# Substitutions in a minibinder against 4-hydroxybenzoyl-CoA thioesterase

The target is 4-hydroxybenzoyl-CoA thioesterase from Bacteroidota.

Target sequence: MKRFEYFHTVTFEETNVVGNVYFSNYVKWQGTCREHFLLEKTPQVLQDMENGLALVTLGCSCNYVGELHAFDKVLIAMYLISISQNKLKLKFEYFRGENIVAQGTHEIGFFTRKEERLHPTHIPEYIVSELSFYTLAE

Starting binder, the initial reference: GHFHWRNSRAQIRDLLKENAEDAEELKDLVLVFVPNAFEAYVEAEFDAIMAENGDEVTDDAIEQLLDIIEEVTEEQEEIEAAQ

Predicted structure:
């Protein structure tokens, strides 16, 4: 069992006037981390997206327990919480050094676009197989 | 602090109306928004609602399904909060 790791350096534009990272950036980083995973581990998804596969965010959350400031180096760790035929749920942990500063969740539904309509579709097996290595365990 | 977001009732309604042309497509779409633990329950409620609406995708059927989606989503959130 392993986690997918994405490293991000906080920029000035991600902070507010008092120097703290604005909350929405943590959620944006969930999307960025997920996209890096797809590109690195399941690059075939790019072709499937060109052919109508759509990944739709169904929900997300973040619990903020520490602060981040410009130029902090943030480790964002991603795990699979659960997976079904058409949707999956991810967990994110955010670290500054050894300290956890936030944790969140992200849920994705899988659809195919045909004739301007979206239809639920099964998660591609190559994604299911790869994500199985990242399952959050007890 | 804490942040939480899910698709709103209005967003789900629009998705159902724009993408479902028959009962089978409507069921598939509804189940995407239903927690895994509640899929069998919602599928049974779906069948009952559609029967009451003549197996037609009607505005009344959609509103009843949205009520169910909200109910099970809130129930799942309560279960997760208790863990």
């Amino acid at each position: 069992m392993k986690r997918f790791e994405y490293f991000h350096t906080v920029t000035f534009e991600e902070t507010n006037v008092v120097g703290n990272v604005y909350f929405s950036n943590y959620v944006k980083w969930q999307g960025t981390c997920r996209e890096h995973f797809l590109l690195e581990k399941t690059p075939q998804v790019l072709q499937d997206m060109e052919n109508g596969l759509a990944l739709v965010t169904l929900g997300c959350s973040c619990n903020y327990v520490g602060e981040l400031h410009a130029f902090d180096k943030v480790l964002i760790a991603m795990y699979l919480i659960s997976i079904s035929q058409n949707k999956l749920k991810l967990k994110f942990e955010y670290f500054r050094g050894e300290n956890i500063v936030a944790q969140g969740t992200h849920e994705i539904g899988f659809f195919t676009r045909k004739e301007e309509r979206l239809h639920p579709t099964h998660i591609p097996e190559y994604i299911v197989s790869e994500l199985s290595f990242y399952t959050l365990a007890e | 602090g804490h942040f939480h977001w899910r698709n709103s009732r209005a967003q789900i309604r629009d998705l159902l109306k724009e993408n479902a042309e028959d009962a089978e497509e409507l069921k598939d779409l509804v189940l995407v928004f239903v927690p895994n633990a509640f899929e069998a329950y919602v599928e049974a409620e779906f069948d009952a609602i559609m029967a009451e609406n003549g197996d037609e995708v009607t505005d009344d059927a959609i509103e009843q399904l949205l009520d169910i989606i909200e109910e099970v989503t809130e129930e799942q959130e309560e279960i997760e909060a208790a863990q």

All structures and binding effects described here are computed and have not been tested experimentally.

## Trial 1: F3L, L29E

According to the model, F3L with L29E likely diminishes binding greatly. In the reference, Phe3 of the binder's first strand rests against target Phe23, Val27 and Tyr64 and forms a backbone hydrogen bond with Cys62. Binder Leu29, in helix 2, lies against target Pro120. The variant cannot be placed reliably and is discarded. Losing the aromatic ring or putting a charge beside the proline could each be responsible.

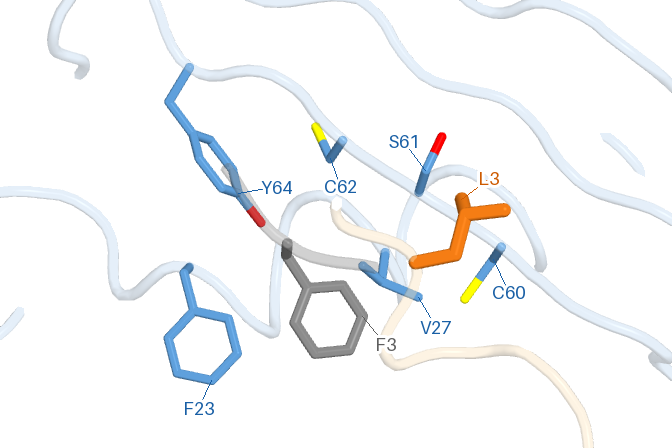
F3L, overlaid on the earlier pose, near target Phe23, Val27 and Tyr64, with the old side chain gray, the new one orange and target residues blue. Dashes in these pictures mark polar contacts in a single prediction; some don't hold up in repeat predictions, and the text doesn't count them.

## Trial 2: R6K, L29Y, V34T

The predicted binding outlook for R6K, L29Y and V34T is negative. At loop position 6, lysine loses arginine's salt bridge with target Glu107. Tyr29 extends to target Phe111 and Leu118, and Thr34 retains a backbone hydrogen bond to target Lys87. Elsewhere, binder Asn7 loses its hold on target Leu58, and binder Asn19 its packing with Leu118. The losses appear to outweigh the gains, and the reference stands.

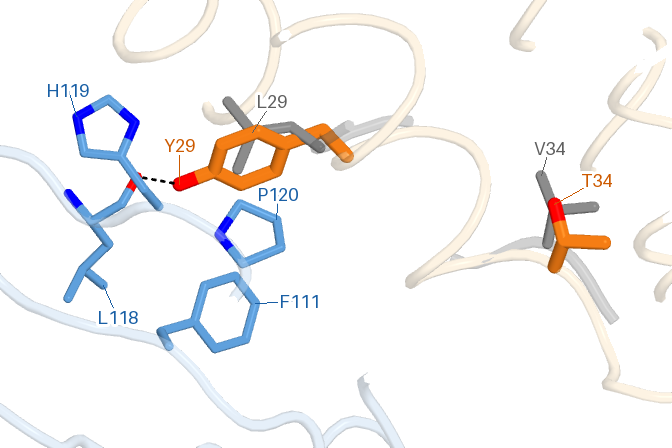
L29Y and V34T with target Phe111, Leu118, His119 and Pro120.

## Trial 3: E18K, E21R

E18K and E21R are predicted to make the binder more potent at binding than the reference. Position 18, in helix 1, only grazes target Arg117 before and after. At loop position 21, a salt bridge with Arg117 gives way to an arginine that still lies against it, bringing like charges together. These contacts do not explain the gain. Both substitutions enter the reference.

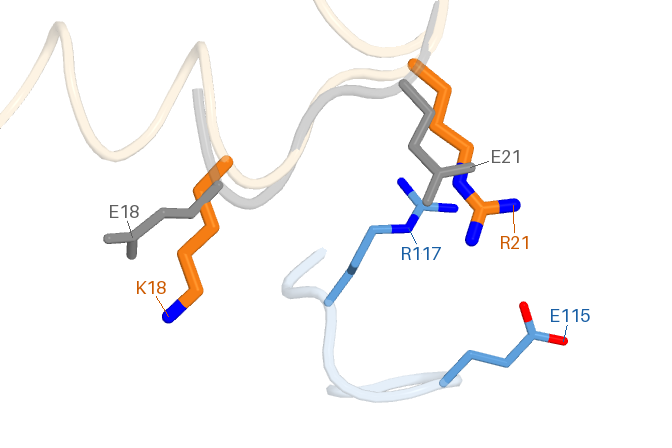
E21R and E18K with target Glu115 and Arg117.

## Trial 4: F3N, R6Y, N7D

As modeled, F3N, R6Y and N7D weaken binding severely. They remove the binder's aromatic ring at position 3 and the charge that pairs with target Glu107, and add an acid beside hydrophobic target Leu58. No trustworthy pose emerges, so the damage cannot be traced to one substitution. None is retained.

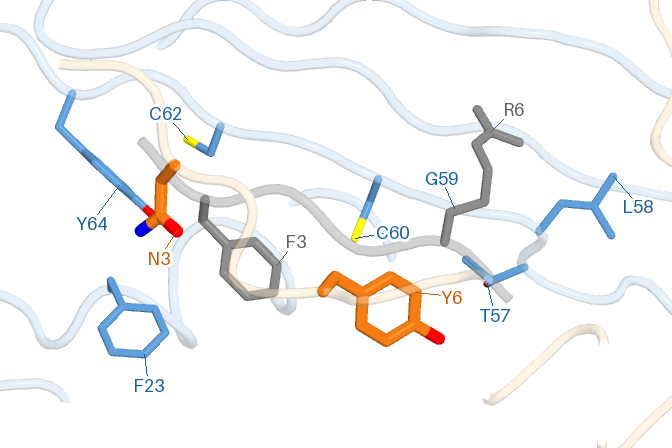
F3N and R6Y with target Phe23, Leu58, Cys62 and Tyr64.

## Trial 5: K18N

The model suggests that K18N has essentially no effect on binding. Asparagine, like lysine, only brushes target Arg117, so a positive charge here seems dispensable. The reference keeps Lys18.

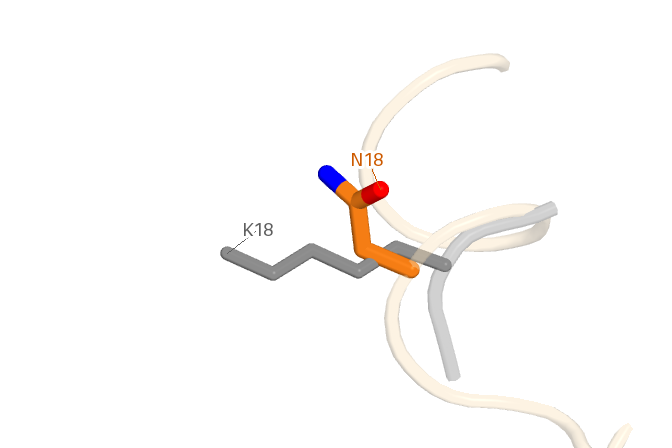
K18N, with no target residue near enough to be drawn.

## Trial 6: F3H, N7P

For F3H with N7P, the computed outlook is neutral. His3 preserves the contacts with target Phe23, Tyr64 and Cys62 but no longer reaches Val27. Pro7 stays against target Leu58 but, lacking an amide hydrogen, gives up the backbone hydrogen bond to it. The substitutions may be individually harmless or may offset each other. The reference is unchanged.

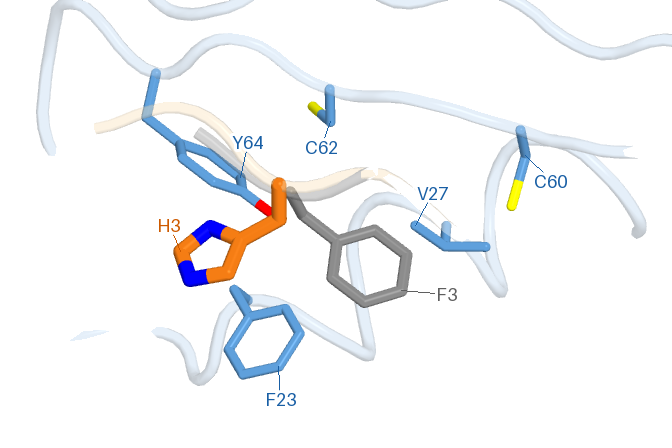
F3H with target Phe23, Val27, Cys62 and Tyr64.

## Trial 7: H4K, L15F, N36D

H4K, L15F and N36D are expected to yield a stronger binder than the reference. In the first strand, Lys4 lies along target Ser61, which histidine scarcely reached. In helix 1, Phe15 meets target Phe111 and Leu118, where the smaller leucine had no consistent contact. In helix 3, Asp36 turns a marginal contact with target Lys87 into a salt bridge. Added hydrophobic burial and charge pairing could both contribute, and all three substitutions are carried forward.

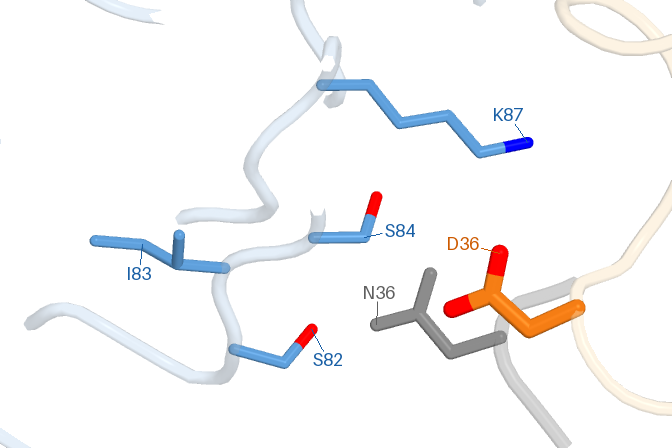
N36D with target Ser82, Ile83, Ser84 and Lys87.

## Trial 8: R21E, E25D, A44E

In the prediction, R21E, E25D and A44E leave binding about as it is. Glu21 regains its salt bridge with target Arg117, while the shorter Asp25 in helix 2 loses the one Glu25 made. Position 44 stays off the interface. Exchanging one acidic partner of Arg117 for another may explain the even result, and the set is not adopted.

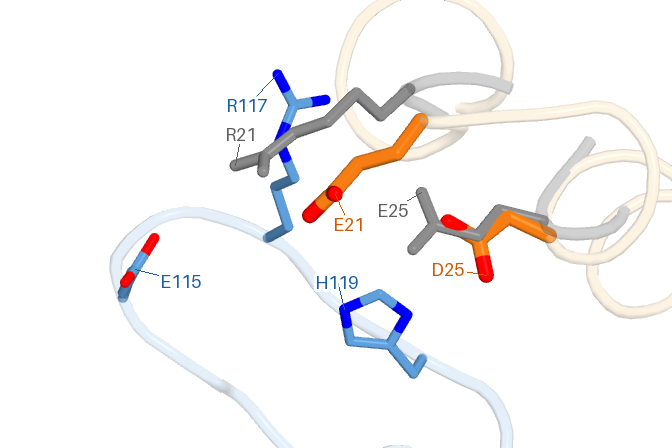
R21E and E25D with target Glu115, Arg117 and His119.

## Trial 9: N7P

By the model's estimate, N7P alone likely enhances binding. In the current reference, binder Asn7 only skims target Thr57 and Leu58, so proline has no backbone hydrogen bond to forfeit, unlike in trial 6. Its ring settles against Leu58, although binder His2 loses a hydrogen bond to target Asn63. A nonpolar contact and a stiffer loop plausibly account for the gain. Pro7 joins the reference.

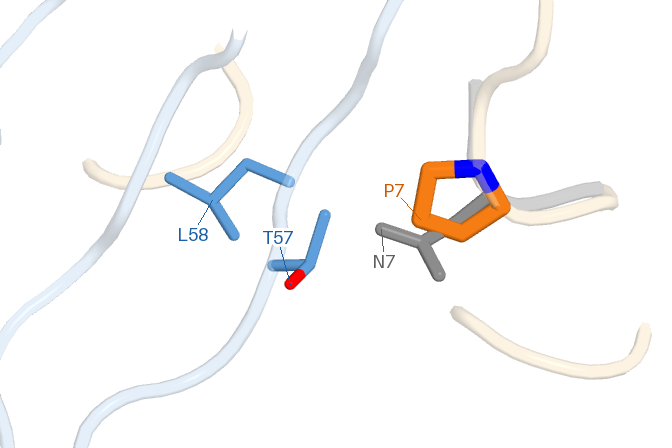
N7P with target Thr57 and Leu58.

## Trial 10: V42A

The predicted outlook for V42A is neutral. Neither valine nor alanine at this helix 3 position makes lasting contact with the target. The reference keeps Val42.

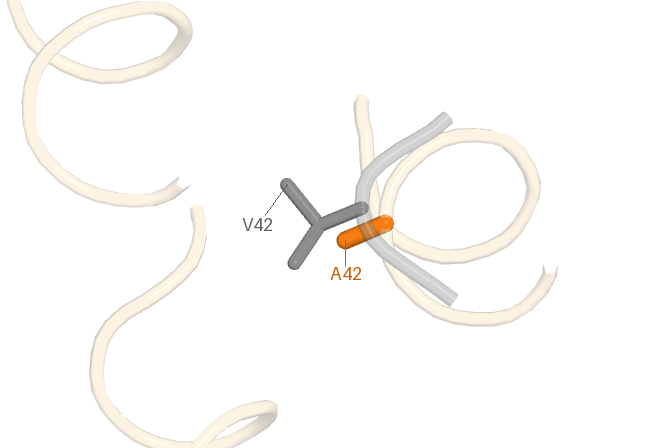
V42A, with no target residue within drawing range.

## Trial 11: W5V, V34D

W5V with V34D is predicted to make the binder far less potent. Trp5, in the first strand, covers target Thr57, Gly59 and Cys60; valine keeps only the backbone hydrogen bond with Cys60. Loop residue Asp34 preserves the backbone hydrogen bond to target Lys87. Because glycine has no side chain, the broad indole probably fills space that valine leaves empty, though a cost from the new charge at 34 cannot be excluded. The variant is dropped.

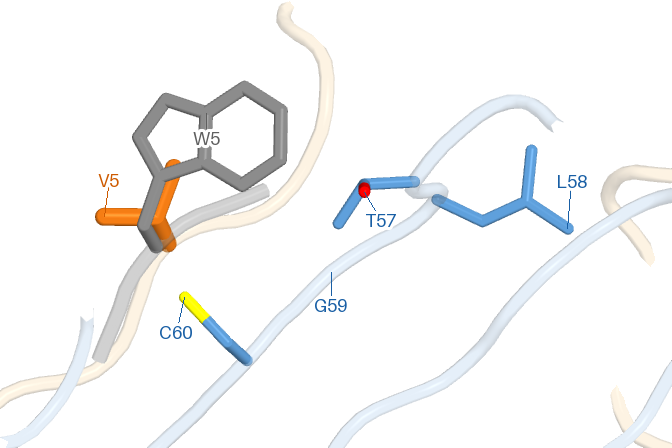
W5V with target Thr57, Leu58, Gly59 and Cys60.

## Trial 12: E75K

In the computed complex, E75K leaves binding largely unchanged. This helix 4 position does not engage the target with either charge. Binder Glu80 loses its salt bridge with target Lys89, suggesting that this pair contributes little. The reference keeps Glu75.

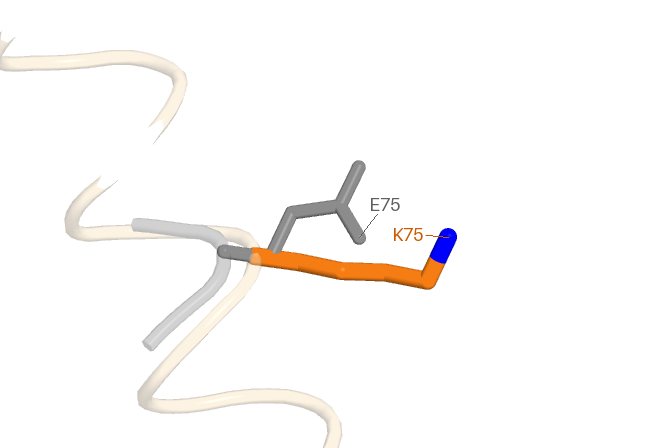
E75K, with no target residue close enough to appear.

## Trial 13: V32H

The model indicates that V32H likely diminishes binding sharply. Val32, in helix 2, nestles among target Leu58, Phe111 and Pro120. Histidine keeps these neighbors, also reaches target Asn86 and Gly109, and hydrogen-bonds to the Asn86 backbone. The added contacts do not translate into a gain, probably because a bulkier, polar ring is poorly suited to this hydrophobic site. Val32 stays.

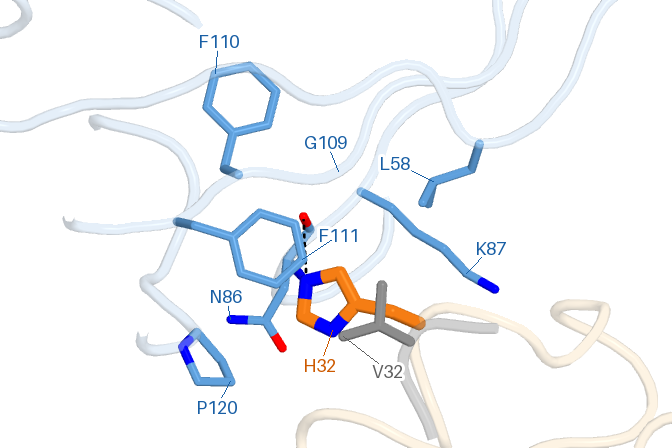
V32H with target Leu58, Asn86, Gly109, Phe111 and Pro120.

## Trial 14: F3H, E24Q, V42A

The modeled outlook for F3H, E24Q and V42A is neutral. His3 again holds target Phe23 and Tyr64 while losing Val27, and binder positions 24 and 42 make no persistent target contact. A smaller aromatic ring thus seems adequate at position 3. The reference stands.

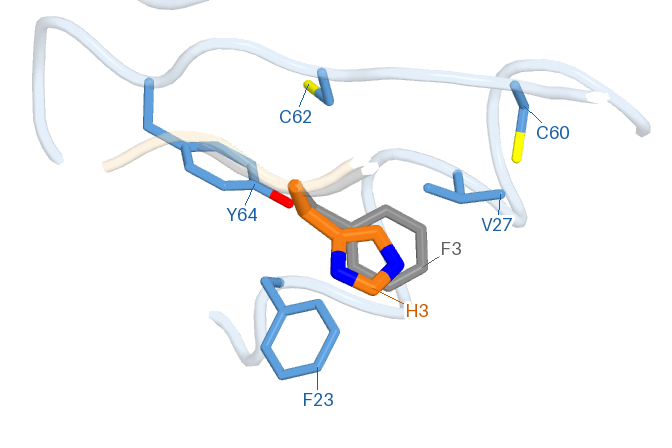
F3H beside target Phe23, Val27, Cys62 and Tyr64.

## Trial 15: F3H, V42A, I68V

With F3H, V42A and I68V, the binder is predicted to be about as potent as the reference. His3 behaves as before, and the shortened side chains at 42 and, in helix 4, 68 lie off the interface. None is carried forward.

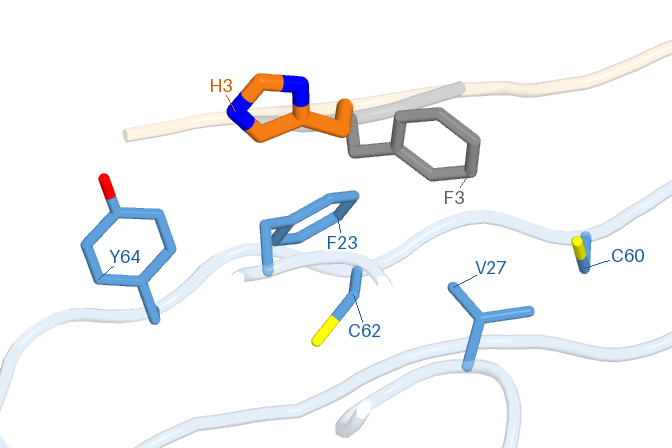
F3H among target Phe23, Val27, Cys60, Cys62 and Tyr64.

## Trial 16: F3Y

As computed, F3Y leaves binding about the same. Tyr3 reproduces phenylalanine's contacts with target Phe23, Val27, Tyr64 and Cys62, and its hydroxyl brings no evident benefit. The reference keeps Phe3.

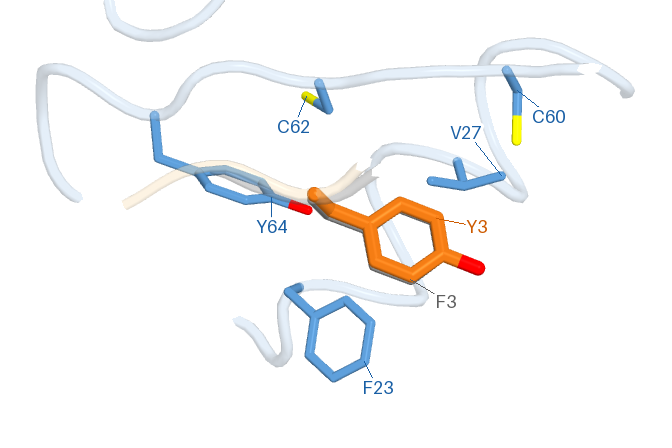
F3Y with target Phe23, Val27, Cys62 and Tyr64.

## Final design and target preferences

The best design is the reference from trial 9, carrying H4K, N7P, L15F, E18K, E21R and N36D. It has a confidently modeled interface and is predicted to bind far better than the starting binder.

Final sequence: GHFKWRPSRAQIRDFLKKNARDAEELKDLVLVFVPDAFEAYVEAEFDAIMAENGDEVTDDAIEQLLDIIEEVTEEQEEIEAAQ

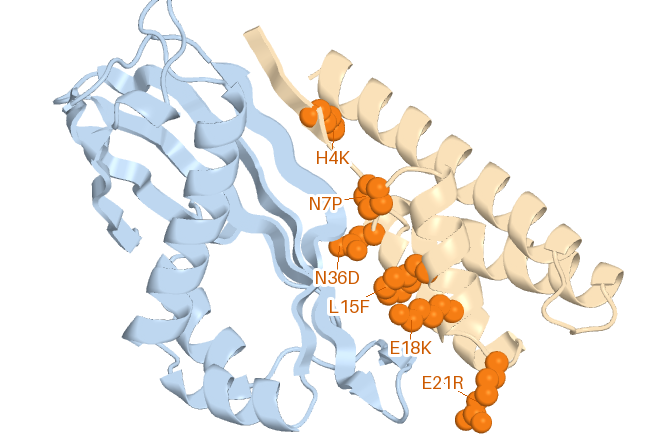
The final complex, with the target pale blue, the binder pale orange and side chains that differ from the start as orange spheres.

The predictions favor a binder strand whose residues 1, 3 and 5 pair through the backbone with target Tyr64, Cys62 and Cys60. Position 3 appears to need an aromatic ring against target Phe23 and Tyr64: phenylalanine, tyrosine and histidine all serve, whereas the multiple substitutions that include leucine or asparagine lose the pose. Tryptophan is favored at 5, over target Gly59, and proline at 7, against target Leu58, once the backbone hydrogen bond there is absent.

The hydrophobic surface formed by target Leu58, Phe111, Leu118 and Pro120 is best met by compact, nonpolar Val32, alongside Phe15, Leu29 and Phe33. Asp36 supplies an acid for target Lys87, although, like Phe15 and Lys4, it is supported only as part of a group. Charge preferences near target Arg117 remain unclear, and the changes tried at binder positions 24, 42, 44, 68 and 75 appear to matter little.

The predictions argue most directly against a larger polar residue at 32, even one that adds contacts. From combined substitutions only, they also caution against removing the rings at 3 and 5 or replacing Arg6 or Leu29.